The target is the molybdopterin synthase sulfur carrier subunit from Cyanophyceae.

Target sequence: MSAPLQITIKLFAIYQETYGTEVLHWQVAPGSTVMDVFQRILSEHPSLAEWQAVTRFGVNLEFVSPETVLQEGDEVVLIPPVSGG

Starting antibody Fv, with heavy (HC) and light (LC) chains each numbered sequentially: VH: EVQLQESGPSLVKPSQTLSLTCSVTGDSITSAVWSWIRKFPGNKLEYMGYINSNGKTYYHPSLKSRISITRDTSKNQHYLQLSSVTTEDTATYYCANRYFDYWGEGTLVTVSA VL: DIVLTQSPATLSVTPGDSVSLSCRASQSVSDLLHWYQQKSHESPRLLIKYAKILQSGIPSRFSGSGSGTDFTLSINSVETEDFGMYFCQQEATSHMTFGGGTKLEIK

Every structure here, and every gain, loss or lack of change, is a computational estimate rather than a measurement.

The first trial combines LC Ser30Leu in CDR-L1 with LC Ala92Ile in CDR-L3. The serine lies against target Gln27 and hydrogen-bonds to it, while the alanine just grazes target Ser2, Pro4, Ala29 and Pro30. The predicted interface is far worse than that of the starting design, which remains the parent sequence. The variant cannot be placed reliably on the target. The lost hydroxyl or the added bulk at either site could be responsible.

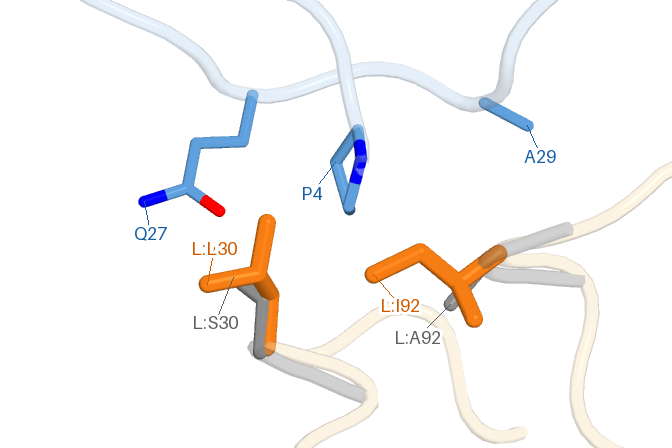
LC Ser30Leu and Ala92Ile are overlaid on the parent pose near target Pro4, Gln27 and Ala29, with old side chains gray, new ones orange and target residues blue. Each close-up shows one of several predicted models, with close polar atoms joined by dashes; some don't hold up in repeat predictions, and the text doesn't count them.

The second trial makes LC Ser30Pro alone, again removing the hydroxyl that bonds to target Gln27. Predicted affinity goes up, and the variant becomes the parent sequence. The proline rests against both Gln27 and Pro4 of the target, so the hydrogen bond appears dispensable. Its compact ring probably adds useful nonpolar contact and may also steady the loop.

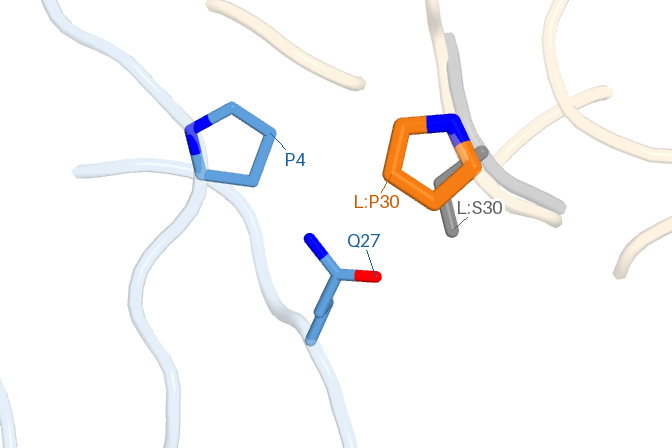
LC Ser30Pro is shown with target Pro4 and Gln27.

Next, HC Arg98Asn replaces the CDR-H3 arginine that forms a salt bridge with target Asp36. In the prediction, this variant looks like a far worse binder than the parent sequence, and it is dropped. No dependable pose emerges. Asparagine has neither the charge nor the reach of arginine, which suggests that the salt bridge anchors the complex.

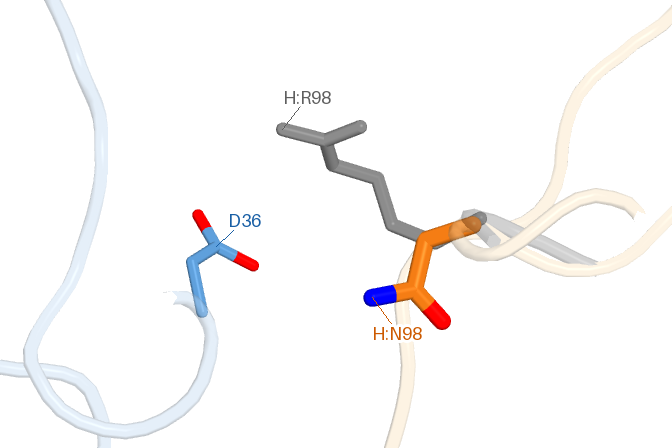
HC Arg98Asn is overlaid on the parent pose beside target Asp36.

The fourth trial pairs HC Asn52Asp in CDR-H2 with LC Ser94Asp in CDR-L3. The asparagine has no consistent contact with the target, and the serine only brushes target Pro30. Under these substitutions, modelled binding is better, and both are carried forward. HC Asp52 still has no steady partner, while LC Asp94 lightly touches target Met1, Ser2 and Pro30. Nearby, LC Glu91 gains contact with target Ala29, and LC Thr93 with target Met1. CDR-L3 may be settling closer to the target's amino terminus, but neither substitution can be credited alone.

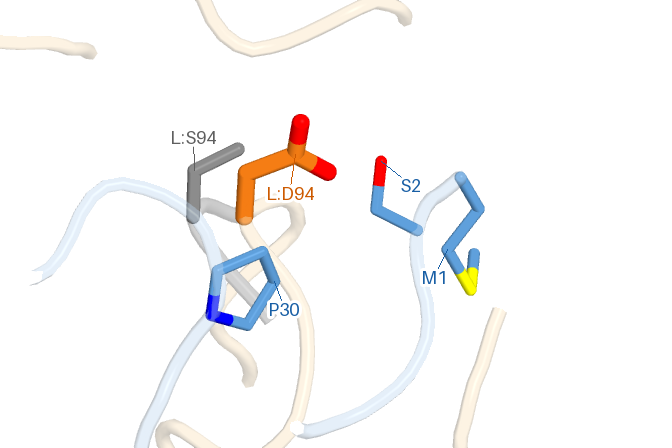
LC Ser94Asp is shown with target Met1, Ser2 and Pro30.

LC Tyr50Leu then changes the CDR-L2 tyrosine that lies against target Arg40. The computed interface is worse than that of the parent sequence, so the tyrosine stays. Leucine still meets Arg40, but LC Ile53 trades target Glu44 for Ser43, and HC Tyr99 loses target Gln39. A flat aromatic ring probably suits the arginine's guanidinium group better and helps keep the other contacts aligned along this target helix.

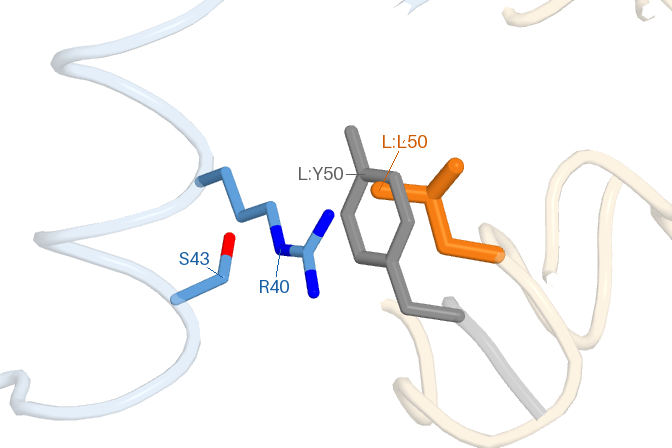
LC Tyr50Leu is shown with target Arg40 and Ser43.

The sixth trial makes LC Pro30Ile and LC Leu32Asp. The proline contacts target Pro4 and Gln27, and the leucine sits against target Pro4 and Val28. Predicted affinity falls sharply, and neither substitution is kept. There is no trustworthy pose to inspect. Putting a carboxylate against a nonpolar patch is likely to be costly, though losing the proline may also matter.

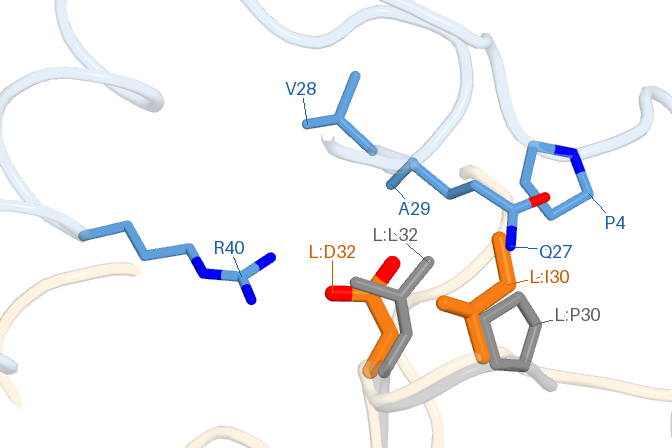
LC Leu32Asp and Pro30Ile are overlaid on the parent pose near target Pro4, Gln27, Val28, Ala29 and Arg40.

In the seventh trial, HC Ser31Arg replaces a CDR-H1 serine that has no steady target contact. The modelled variant looks like neither a better nor a worse binder than the parent sequence, which is retained. The arginine just reaches target Glu67, while LC Leu32 picks up target Gln27 and LC Ile53 picks up target Ser43. So glancing an encounter between opposite charges is presumably worth little.

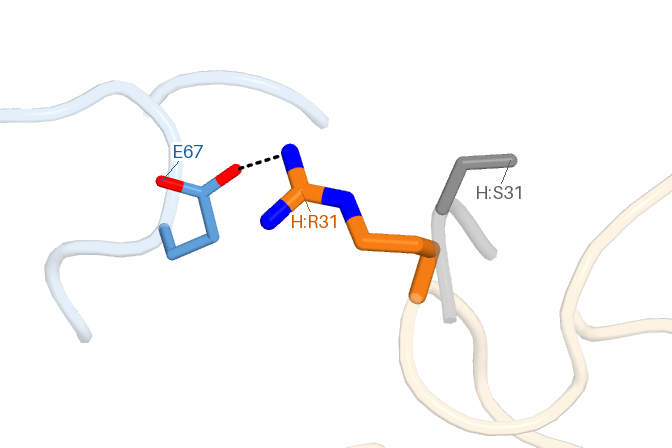
HC Ser31Arg is shown with target Glu67.

The eighth trial brings together HC Ala32Gly in CDR-H1, HC Tyr58Asn in CDR-H2 and LC Met96Val in CDR-L3. None of the old residues touches the target consistently. With these substitutions, binding is predicted to be better, and all three enter the parent sequence. The new residues make no steady contact either, although LC Ile53 gains one with target Ser43. The contacts do not really explain this result. Smaller side chains might let the loops adjust, but their separate effects are unknown.

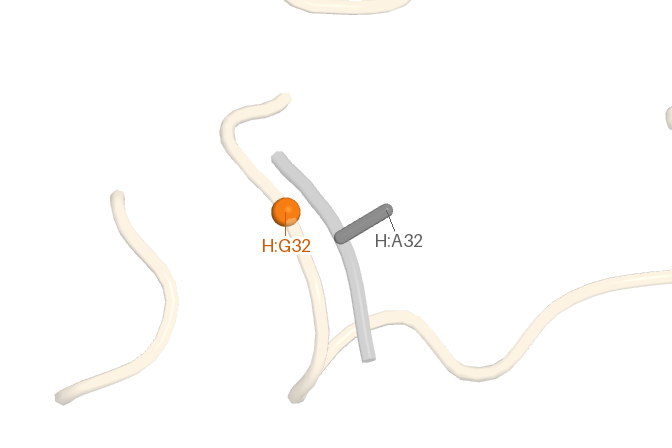
HC Ala32Gly is shown, with no target residue close enough to be drawn.

LC Asp31Arg next reverses the charge of the CDR-L1 aspartate that forms a salt bridge with target Arg40. The interface is predicted to be far worse than that of the parent sequence, and the aspartate is kept. The variant finds no convincing position on the target. The likely cause is that an attractive pair gives way to two arginines that repel each other.

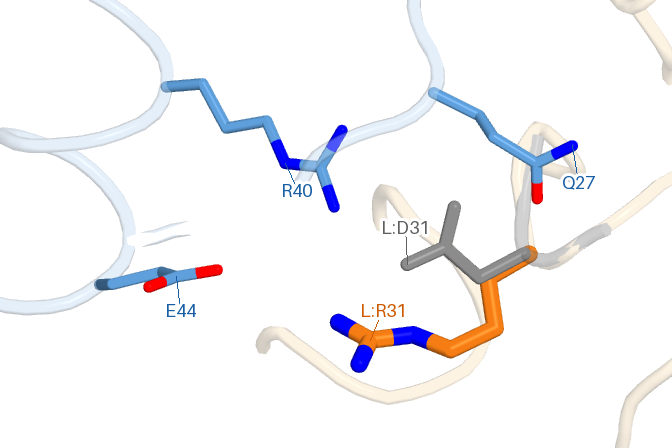
LC Asp31Arg is shown with target Gln27, Arg40 and Glu44.

The tenth trial combines LC Pro30Asp, Leu32Ile and Ile53Asn. In the parent sequence, the proline touches target Pro4 and Gln27, the leucine touches those two and Val28, and the CDR-L2 isoleucine lies against target Ser43 and Glu44. Computed affinity drops steeply, and the set is discarded. The pose is too uncertain to assign contacts. Two nonpolar side chains turn polar and a third changes its branching, so packing could suffer at any of the sites.

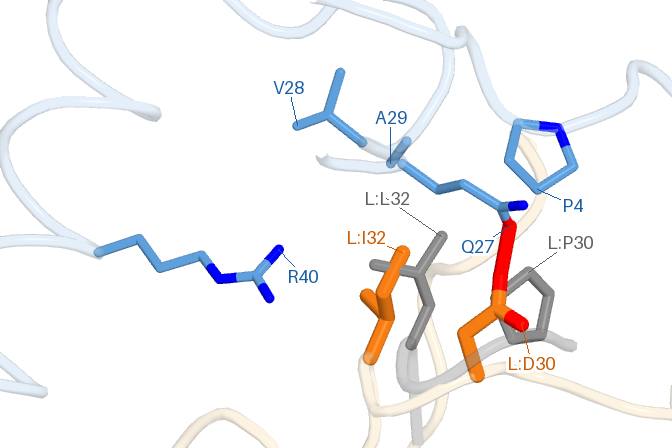
LC Leu32Ile and Pro30Asp are shown with target Pro4, Gln27, Val28, Ala29 and Arg40.

The eleventh trial makes HC Tyr99Trp and LC Ala92Trp. The CDR-H3 tyrosine hydrogen-bonds to target Asp36 and lies against both it and Gln39, while the alanine by now rests on target Pro4. The modelled variant looks like a much poorer binder than the parent sequence and is set aside. No clear binding mode emerges. Tryptophan lacks the tyrosine's hydroxyl and is far larger than alanine, so a lost bond, crowding or both may be at work.

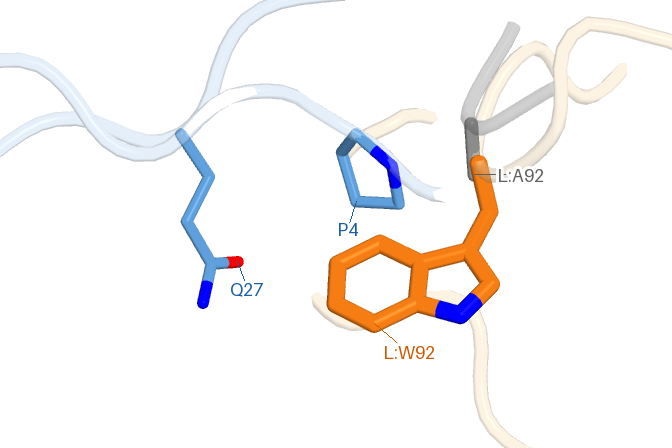
LC Ala92Trp is shown with target Pro4 and Gln27.

LC Leu32Pro is then tried alone, replacing the leucine that spans target Pro4, Gln27 and Val28. Under this substitution, expected binding is far worse, and the leucine stays. The complex cannot be modelled with confidence. Proline is nonpolar too, but it reaches less far and restricts the backbone, so it probably leaves the patch uncovered or distorts CDR-L1.

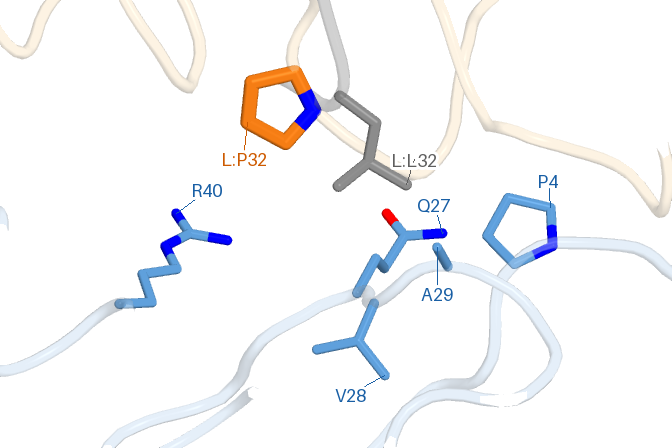
LC Leu32Pro is overlaid on the parent pose near target Pro4, Gln27, Val28, Ala29 and Arg40.

The thirteenth trial pairs LC Pro30Phe with LC Ile53Ser. The proline contacts target Pro4 and Gln27, and the isoleucine contacts target Ser43 and Glu44. The predicted interface is worse than that of the parent sequence, which stands. Phenylalanine keeps both of the proline's partners, but serine only skims the isoleucine's, and LC Ala92 loses target Pro4. Thinner packing on the helix could explain the decline, as could a bulkier, less constrained CDR-L1.

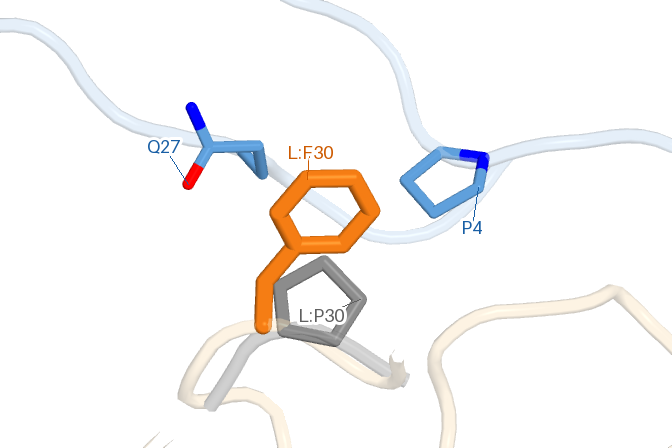
LC Pro30Phe is shown with target Pro4 and Gln27.

The fourteenth trial makes HC Arg98Gly and LC Ala92Leu. The arginine lies against target Asp36 in a salt bridge, and the alanine touches target Pro4. Predicted affinity is far lower, and neither substitution is adopted. Placement on the target is unreliable. Given the result with HC Arg98Asn, losing the salt bridge may be explanation enough, so the leucine's part remains unknown.

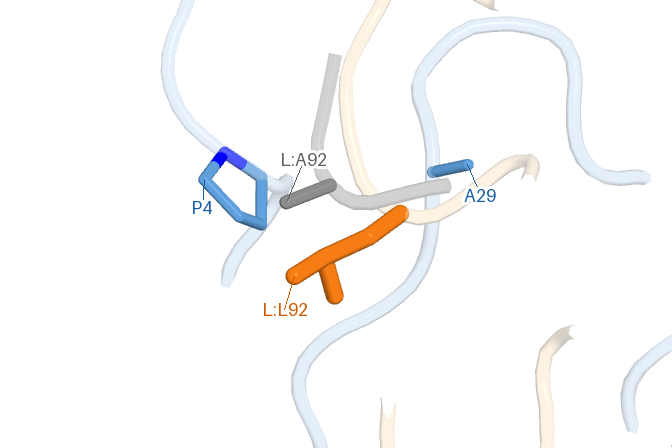
LC Ala92Leu is shown with target Pro4 and Ala29.

The fifteenth trial combines HC Tyr99Leu with LC Tyr50Lys. The HC tyrosine hydrogen-bonds to target Asp36 and contacts it and Gln39, while the LC tyrosine lies against target Arg40. In the prediction, the variant looks like a far weaker binder than the parent sequence, and it is not kept. Its pose is unresolved. The leucine side chain cannot make the hydrogen bond, and lysine would put a positive charge beside Arg40, so either could contribute.

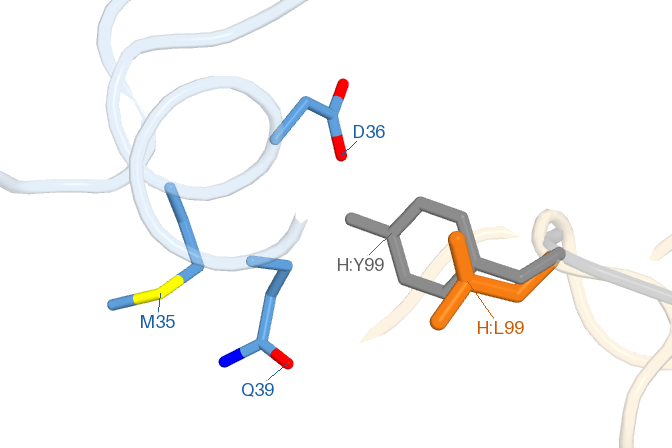
HC Tyr99Leu is overlaid on the parent pose near target Met35, Asp36 and Gln39.

The best design overall comes from the eighth trial and carries HC Ala32Gly, Asn52Asp and Tyr58Asn with LC Ser30Pro, Ser94Asp and Met96Val. It is predicted to be far better than the starting design, and its interface is modelled with moderate confidence.

Final sequence: VH: EVQLQESGPSLVKPSQTLSLTCSVTGDSITSGVWSWIRKFPGNKLEYMGYIDSNGKTNYHPSLKSRISITRDTSKNQHYLQLSSVTTEDTATYYCANRYFDYWGEGTLVTVSA VL: DIVLTQSPATLSVTPGDSVSLSCRASQSVPDLLHWYQQKSHESPRLLIKYAKILQSGIPSRFSGSGSGTDFTLSINSVETEDFGMYFCQQEATDHVTFGGGTKLEIK

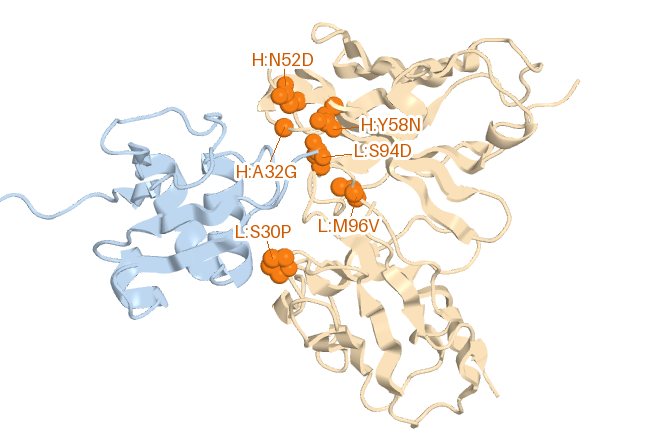
The whole final complex is shown with the target pale blue, the binder pale orange and the side chains that differ from the start as orange spheres.

The predictions favor a binder that engages two parts of this target. On the helix, they favor complementary charges, with HC Arg98 facing target Asp36 and LC Asp31 facing target Arg40. Each pair has a tyrosine alongside. LC Tyr50 does better than leucine against Arg40, and HC Tyr99 hydrogen-bonds to Asp36. LC Ile53 extends the packing to target Ser43 and Glu44, although both it and HC Tyr99 are tested only in combined substitutions.

On the patch formed by target Pro4, Gln27 and Val28, the predictions favor nonpolar side chains of particular shapes: proline at LC 30 and leucine at LC 32. CDR-L3 borders this patch, with LC Glu91 on target Ala29, LC Ala92 on target Pro4 and LC His95 on target Met1. Alanine is the safer choice at LC 92, since every variant with a larger residue there fares badly, though each also carries another substitution. The peripheral substitutions are favored only as the groups in which they appear.

The clearest things to avoid, as modelled, are removing the charge at HC 98, reversing it at LC 31 and putting proline at LC 32. With less certainty, the predictions also argue against polar or charged side chains at LC 30, 32 and 53.